A phenylalanine on a surface loop is the most distinctive residue of this site, on a PD-(D/E)XK nuclease superfamily protein from Halomonas. Facing it is an 82-residue minibinder that uses two helices to meet the target. Every structure and binding effect described here is computed, and nothing has been measured.

Target sequence: MISLTANRMSALDKAFLLCNQAENFDDFASGVHILLDRAVNSAEQEAHILFESGSVEDGWTSKIIARLDNGFCLKARPATAGGNADIVIEHLSGDFTIICESKILGEIPNSTSKYYNNHLLEGMKQLVTRYSTATVGQDHCILLIFCFAPMMRDAIDKWKQYFFDKSKNGTDDDKKHFKNLGDYNFVSYVGQRGFFTSHTHHSSGYPVKVRHVPVCLYHQPVDKSAKRKT

Starting binder: SSERDRRKKKRLIRRFPLSLKNMKKFLKDYENGGDDDDDDFADKFENRLDSLISFVRIIKAMGFSPEELKELARKIAEVLRE

Modelled complex:
């Protein structure tokens, strides 16, 4: 009889095991992305509940960290001392580090500020200039997009189009930072949230991979005019 | 193979006591009123607990031998005594 013990684990069990046992960055990253998807799903559910009650919450980066840091296979923590809400995700061995930059897209409820694709582009530049060297053990990064725009799929597709356009047709600074930008097929990631890109790191010349992770925080008011009684 | 499985079990036995130390430190820091006085404690605790529960499921799925379970128990006992 052939044992299929690994096939009986939940997706979460497999992700914890994969991260814990990682001997290379791709294994670590693939597990991290599954754990991150769970953290993002939980944050989206919390946002929905809060919006239904009329509450507005901020500090979404901190909420992701809280749902990701586990002390079993990874450590997740804020990266900056100045209150910029970047995340550093480290394997407990110290061998693998994933840097995450977070940015808002759209309009936060009860705020006059609006955030567009140029804000995400600045986030990409911060990510690749401040934290990533694109060397072995540091060549996977995350752009975490807190999306307050309606029709999130369309908004993220437009971001991708904008980013690719700027890498080719933007300013000299845009082109310098994102040479050879293209799609990246990370075959080990089995989820469907967001997309991956690869480009030549502007300083080291090694390829860097970035996962663009949307978080749906848009809330459309619920119509409460439904009547059961007359 | 069984050799690959043996290596995975050895790493788990080595690394899991560290996870327990991390949980102890997390709870001690909270008890002492550290910087982690935010609204997210319940989420942080749940996530850490989920990882320990997953470890139990992984042990069961991987079929640890009595010798491997005894070694794991010894290391866990050492962490709990500290």
């Amino acid at each position: 009889m052939i044992s299929l013990t690994a096939n009986r684990m939940s997706a979460l069990d497999k992700a914890f095991l994969l991260c814990n046992q990682a001997e290379n960055f791709d294994d670590f990253a693939s597990g991290v992305h599954i754990l991150l998807d769970r953290a993002v799903n939980s944050a989206e559910q919390e946002a929905h509940i809060l919006f239904e009650s009329g509450s507005v919450e901020d500090g979404w980066t901190s909420k992701i960290i809280a749902r990701l840091d586990n002390g079993f296979c990874l450590k997740a923590r804020p990266a900056t001392a100045g209150g910029n809400a970047d995340i550093v995700i480290e394997h407990l061995s110290g061998d693998f580090t994933i840097i995450c930059e977070s940015k808002i897209l759209g309009e936060i409820p009860n705020s006059t500020s609006k955030y567009y694709n140029n804000h995400l582009l600045e986030g990409m530049k911060q990510l690749v200039t401040r934290y990533s060297t694109a060397t072995v053990g540091q060549d996977h990064c995350i752009l975490l997009i807190f999306c307050f725009a309606p029709m999130m799929r369309d908004a993220i597709d437009k971001w991708k189009q904008y980013f690719f356009d700027k890498s080719k047709n933007g300013t000299d600074d845009d082109k310098k930072h994102f040479k050879n930008l293209g799609d990246y097929n990370f075959v080990s990631y089995v989820g469907q949230r967001g997309f991956f890109t690869s480009h030549t790191h502007h300083s080291s010349g090694y390829p860097v991979k970035v996962r663009h992770v949307p978080v749906c925080l848009y809330h459309q008011p619920v119509d409460k005019s439904a009547k059961r009684k007359t | 193979s069984s050799e690959r499985d043996r290596r995975k079990k050895k790493r788990l036995i080595r690394r899991f006591p560290l996870s327990l130390k991390n949980m102890k430190k997390f709870l001690k820091d909270y008890e002492n009123g550290g910087d982690d006085d935010d609204d997210d404690f319940a989420d942080k605790f749940e996530n850490r607990l989920d990882s320990l529960i997953s470890f139990v499921r992984i042990i069961k799925a991987m079929g640890f031998s009595p010798e491997e379970l005894k070694e794991l128990a010894r290391k866990i006992a050492e962490v709990l005594r500290e």

All mutations are in the binder. Each variant is made from, and compared with, the working design, which begins as the starting binder.

What does R11S, in the first helix, do to binding?

Prediction: Binding is much weaker, and R11 stays. The arginine lies against target Q21, hydrogen-bonds to it and forms a salt bridge with target E23. Serine keeps only the hydrogen bond, and binder L12 loses contact with target L17. Giving up both the packing and the charge pair probably outweighs a new salt bridge between binder D43 and target K63.

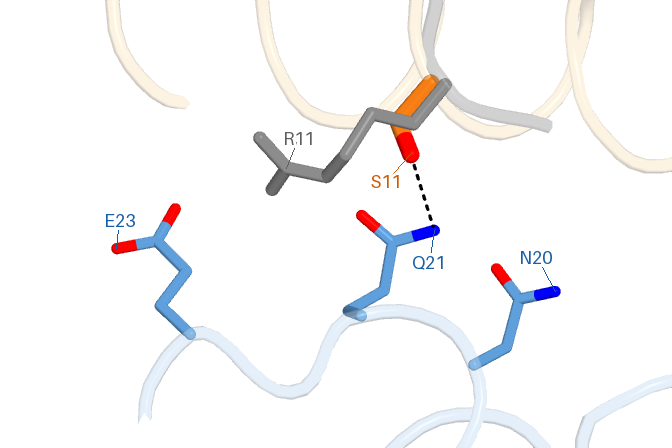
R11S is shown with target N20, Q21 and E23, with the old side chain in gray, the new one in orange and target residues in blue. The close-ups each come from a single predicted structure, whose polar contacts are dashed; a bond that most other predictions lack is treated as absent in the text.

How does K44R, in the second helix, compare?

Prediction: Binding is about the same, so the mutation is dropped. Lysine and arginine both rest against target A66. One long, positive side chain replaces another and finds no new partner.

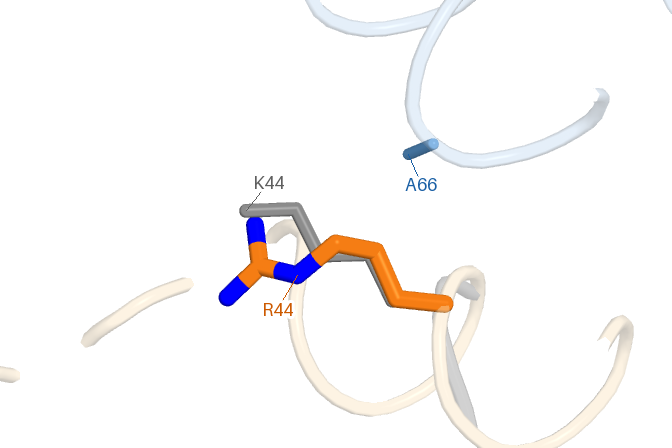
K44R is shown beside target A66.

What follows from S19G, in the first helix?

Prediction: Binding is stronger, and this variant becomes the working design. Serine hydrogen-bonds to the backbone of target G71 and touches target F72, the loop phenylalanine, whereas glycine only grazes them. In exchange, binder L52 meets target F72, and binder F55 reaches target F16 and L17. Removing the side chain may let these nonpolar groups settle together, which could be worth more than the hydrogen bond.

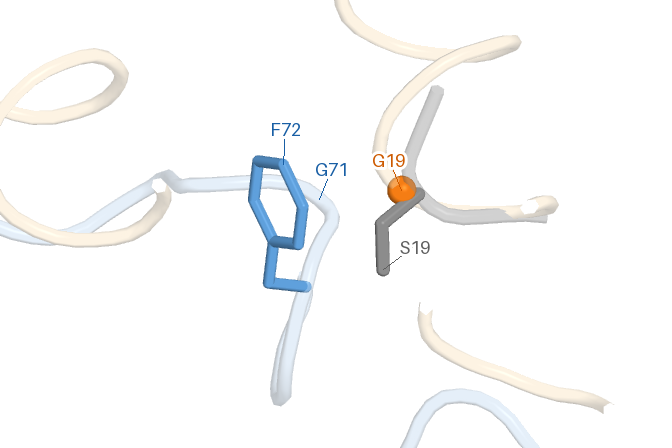
S19G is shown with target G71 and F72.

What is the effect of K44Y?

Prediction: There is little change in binding, and K44 remains. The tyrosine extends the contact from target A66 to I65 and D69, and binder N47 gains a hydrogen bond to the backbone of target R67. These extra contacts bring no clear benefit.

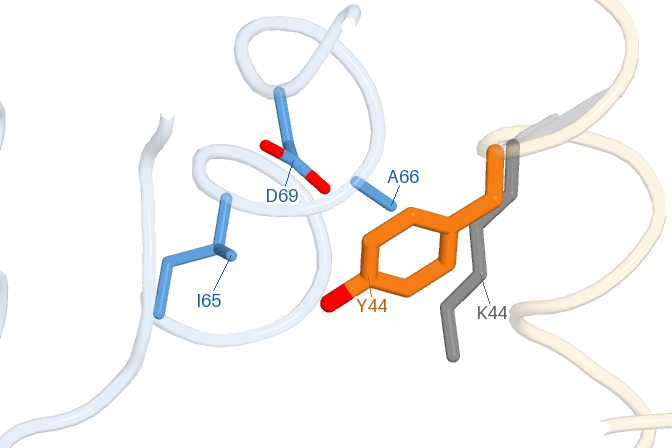
K44Y is shown with target I65, A66 and D69.

How do S1T, D5Q, R7K and A61K fare together?

Prediction: Binding holds roughly level, and none is kept. Binder positions 1 and 5 have no lasting contact with the target before or after, and position 7 loses only a faint touch on target Q21. In the second helix, alanine 61 meets target T5 and M9, while lysine keeps only T5. Changes mostly outside the interface plausibly have little to act on.

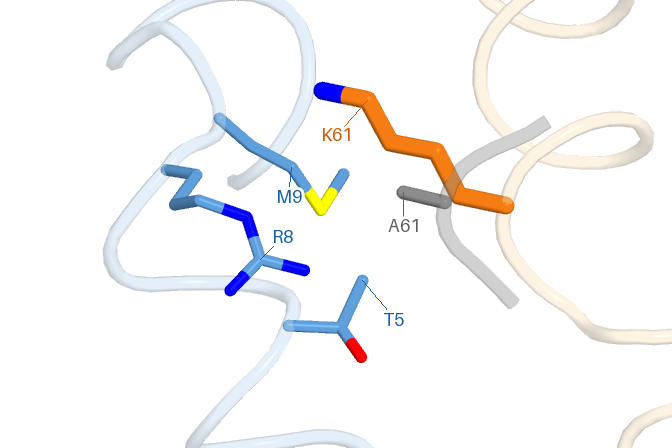
A61K is shown with target T5, R8 and M9.

What happens with G19L, R48P, D50N and L52I combined?

Prediction: Binding is much weaker, and the variant is discarded. It has no reliably modelled placement on the target, so its contacts cannot be read. In the working design, binder R48 and D50 form salt bridges with target D69 and R38 respectively, and binder L52 touches target F72. Proline could disrupt the second helix, asparagine removes a charge, and leucine could crowd the space at position 19, but no single mutation can be blamed.

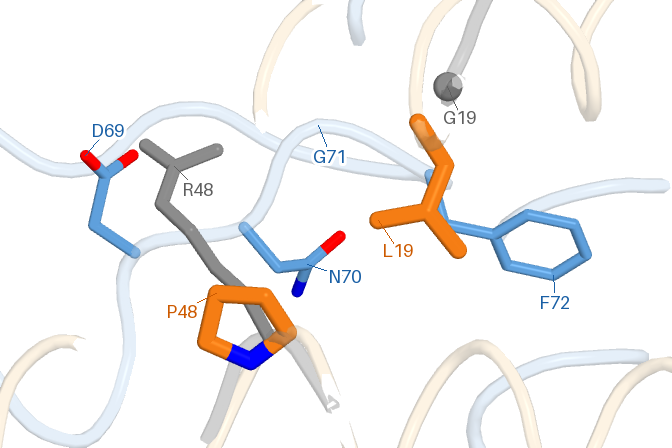
R48P and G19L are shown with target D69, N70, G71 and F72.

Where does R15N, in the first helix, leave the design?

Prediction: It binds more weakly, so R15 is retained. Arginine hydrogen-bonds to the backbone of target N20, a residue that asparagine scarcely reaches. Binder R11 also stops lying against target E23. Asparagine can donate hydrogen bonds too, so the likely problem is its length.

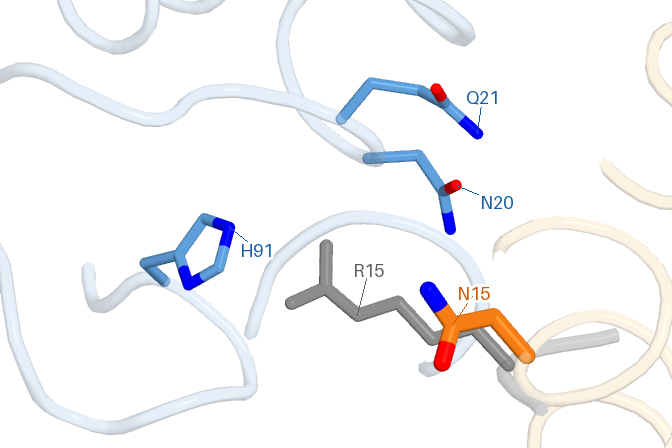
R15N is shown with target N20, Q21 and H91.

What does the charge reversal R48E do in the second helix?

Prediction: Binding is essentially unchanged, and R48 stays. Glutamate gives up the salt bridge to target D69 and the hydrogen bond to the N70 backbone, but still touches N70 and bonds to the backbone of target G71. Binder K44 now pairs with D69, and binder N47 gains hydrogen bonds, while binder S51 and F55 lose some packing. The gains and losses may simply cancel.

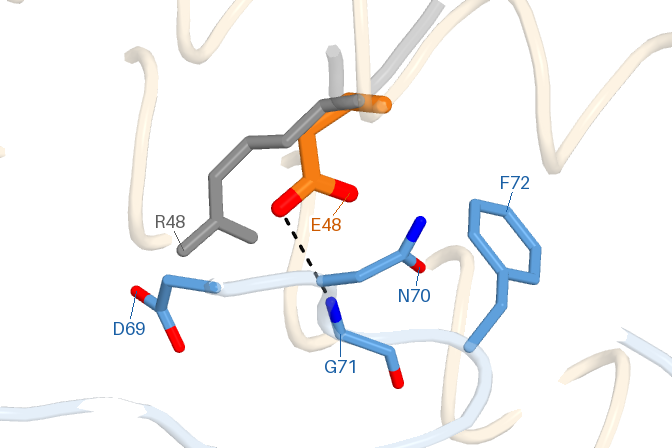
R48E is shown with target D69, N70, G71 and F72.

How does N47Q, also in the second helix, perform?

Prediction: No real difference in binding emerges, and N47 is kept. Asparagine hydrogen-bonds to target R38 and to the backbone of target L68 and D69. Glutamine keeps the R38 bond and uses the backbone of R67 and L68. The same amide on a longer arm appears to do an equivalent job.

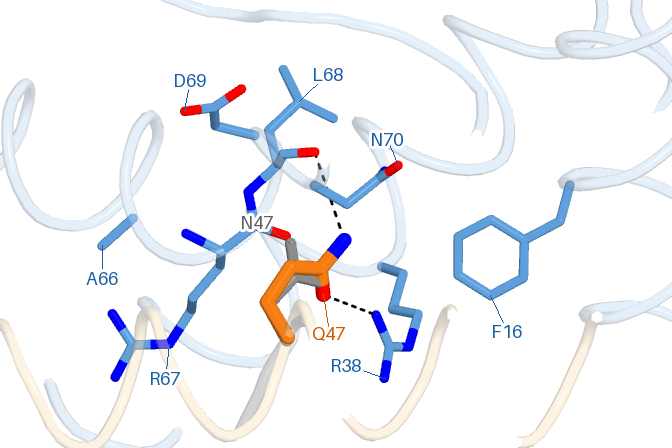
N47Q is shown with target R38, R67, L68 and D69 among its neighbors.

What comes of L12M, in the first helix?

Prediction: Binding stays much as it is, and the mutation is not adopted. Binder L12 sits against target L17, whereas methionine only brushes target L17, N20 and Q21. Binder F55 also loses its contact with L17. The contacts do not explain why this costs so little.

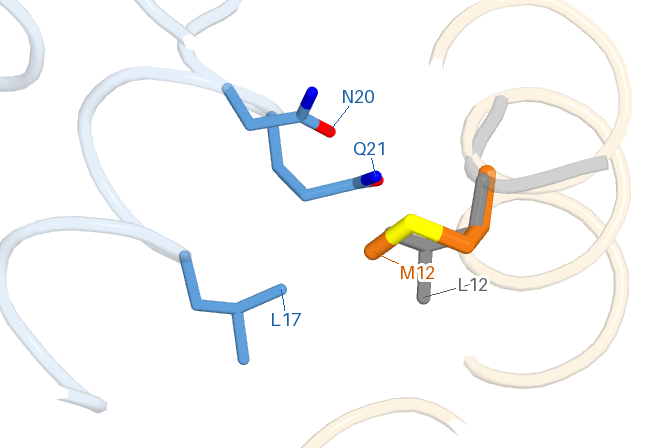
L12M is shown with target L17, N20 and Q21.

What does R11L do?

Prediction: Binding is comparable, and R11 remains. Leucine loses the salt bridge to target E23 but still lies against target Q21, and binder R7 steps in to pair with E23. Neither that packing nor that substitute pairing appears with serine, which may explain the different outcomes. The arginine itself seems replaceable if its jobs are covered.

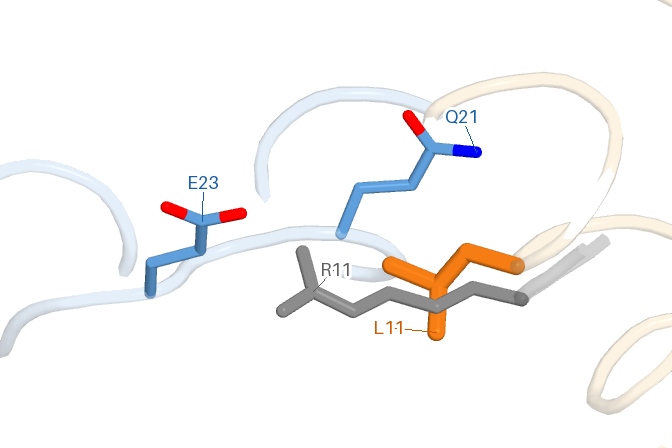
R11L is shown with target Q21 and E23.

How does the combination of K8M, K44Y, R48Y and A61I compare?

Prediction: Binding is stronger, and all four enter the working design. In the first helix, methionine 8 loses a backbone hydrogen bond to target Q21 but lies against both Q21 and target L17. Tyrosine 44 adds target D69 to the A66 contact. Tyrosine 48 trades the D69 salt bridge and the N70 backbone bond for a surface spanning target N70, G71 and F72. Isoleucine 61 meets target R8 and M9, where alanine meets T5 and M9.

Elsewhere, binder D50 now touches target F16, and binder S51 hydrogen-bonds to target N70. Broader nonpolar coverage is a plausible cause of the gain. K44Y alone makes little difference, however, and the other mutations are not tested singly, so the credit belongs to the set.

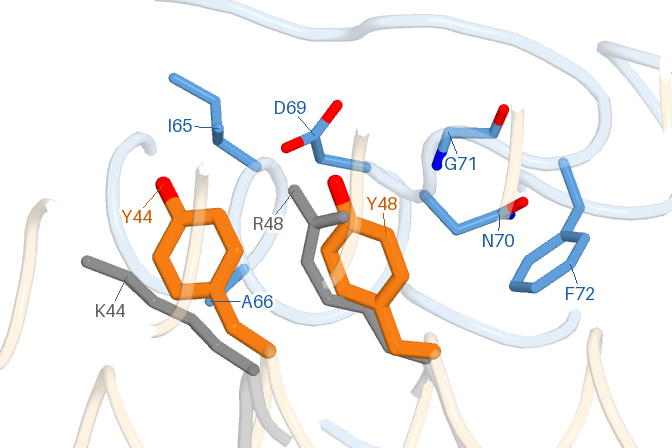
R48Y and K44Y are shown with target I65, A66, D69, N70, G71 and F72.

What results from L12D, L18V, S54L and F55M together?

Prediction: Binding is much weaker, and none is carried forward. Binder F55 spans target F16, L17, N20, F72 and C73, but methionine keeps only F72. Leucine 54 touches target L12 and F16 while losing serine's hydrogen bond to target D13. Aspartate 12 gains a backbone hydrogen bond to target Q21, though binder M8 and R11 each lose an interaction with that residue. Position 18 stays marginal. Losing the central aromatic ring is a reasonable suspect, but it is not isolated.

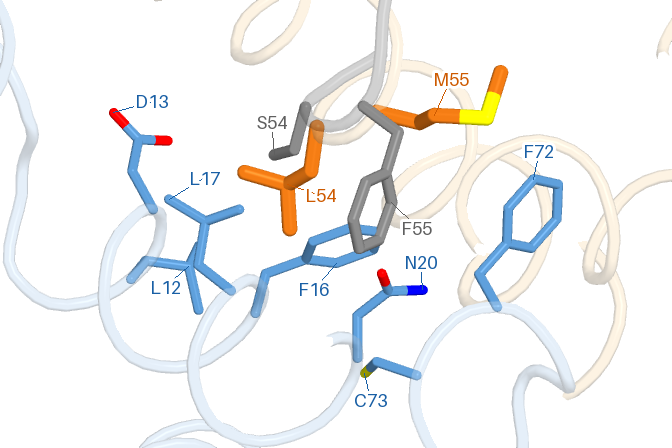
F55M and S54L are shown with target L12, D13, F16, L17, N20, F72 and C73.

How does I58F, in the second helix, fare?

Prediction: Weaker binding follows, so I58 stays. Isoleucine fits against target M9, D13 and L17. Phenylalanine keeps M9 and L17 but loses D13, and binder N47 no longer rests on target R67. The larger, flat ring may suit this spot poorly and shift the helix.

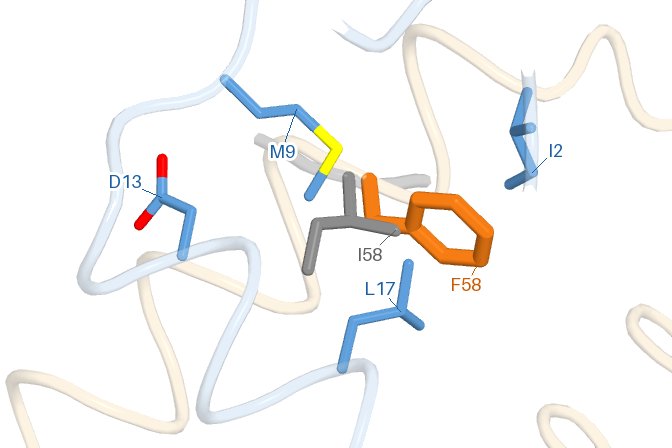
I58F is shown with target I2, M9, D13 and L17.

What is the effect of D39E, in the second helix?

Prediction: Binding barely moves, and D39 is retained. Aspartate has no persistent target contact, while glutamate brings its negative charge near that of target E57. Binder I61 gains a contact with target T5, and binder D43 loses packing against target R67. Any repulsion at this edge seems mild or offset.

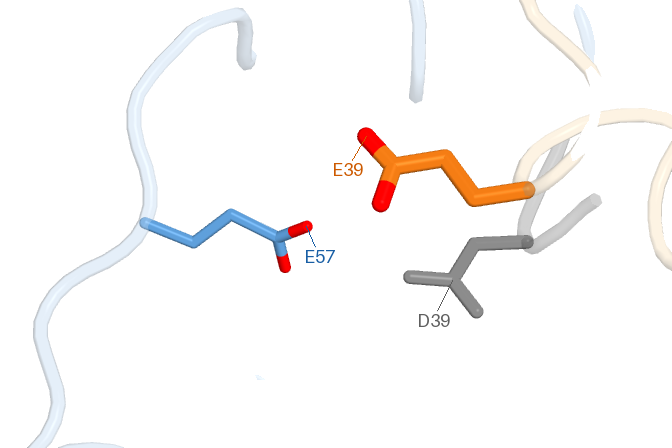
D39E is shown beside target E57.

What happens with N47Y?

Prediction: Binding is weaker, and N47 stays. Tyrosine touches target F16 and the stretch from R67 to N70, but loses the hydrogen bonds to target R38 and the target backbone. Binder D50 and S51 also lose packing against target F16 and N70, respectively. Since glutamine keeps such bonds and is tolerated, this position probably needs hydrogen bonding more than bulk.

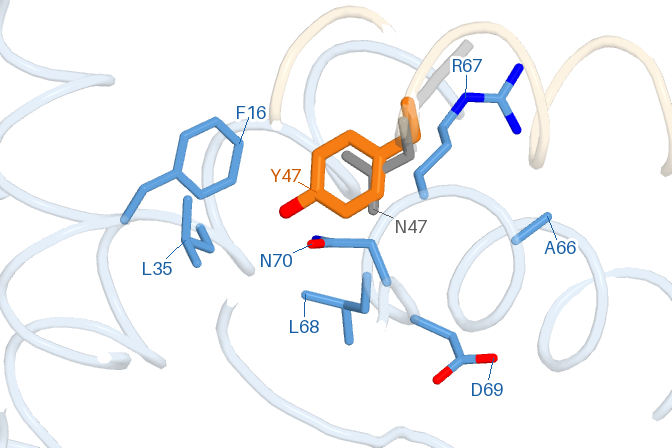
N47Y is shown with target F16, R67, L68, D69 and N70 among its neighbors.

The best design overall carries K8M, S19G, K44Y, R48Y and A61I. Its predicted binding is much stronger than the starting binder's, and its interface is modelled with confidence.

Final binder: SSERDRRMKKRLIRRFPLGLKNMKKFLKDYENGGDDDDDDFADYFENYLDSLISFVRIIKIMGFSPEELKELARKIAEVLRE

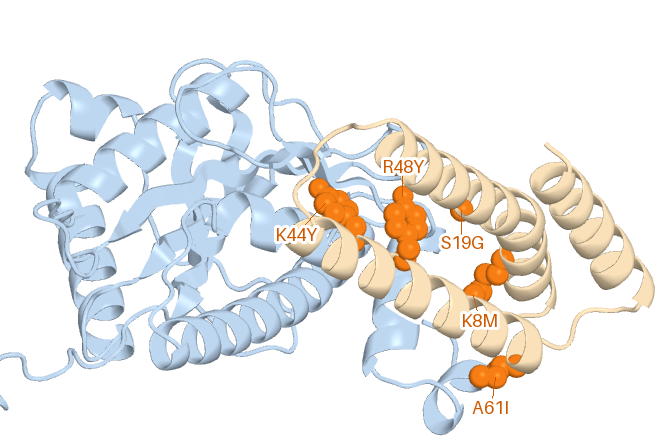
The whole final complex is shown with the target in pale blue, the binder in pale orange and side chains that differ from the start as orange spheres.

For this target, the predictions favor nonpolar coverage of its F16, L17 and F72. Binder F55 spans all three, with binder F16, L20, Y48 and L52 gathered around F72. Glycine is preferred to serine at binder position 19, and isoleucine to phenylalanine at 58. M8, Y44, Y48 and I61 are favored as a group.

Around that core, the predictions favor polar side chains that reach their partners: an amide at binder position 47 for target R38 and the nearby backbone, and arginine at 15 for the backbone of target N20. Position 11 does best with enough side chain to lie against target Q21, while it or a neighbor pairs with target E23. Binder D50 with target R38, and binder S54 and R57 with target D13, complete the network, though none is tested alone.

The changes to avoid are serine at 11, asparagine at 15 and aromatic rings at 47 or 58. Proline in the second helix and replacing F55 also call for caution, although both appear only in combined variants.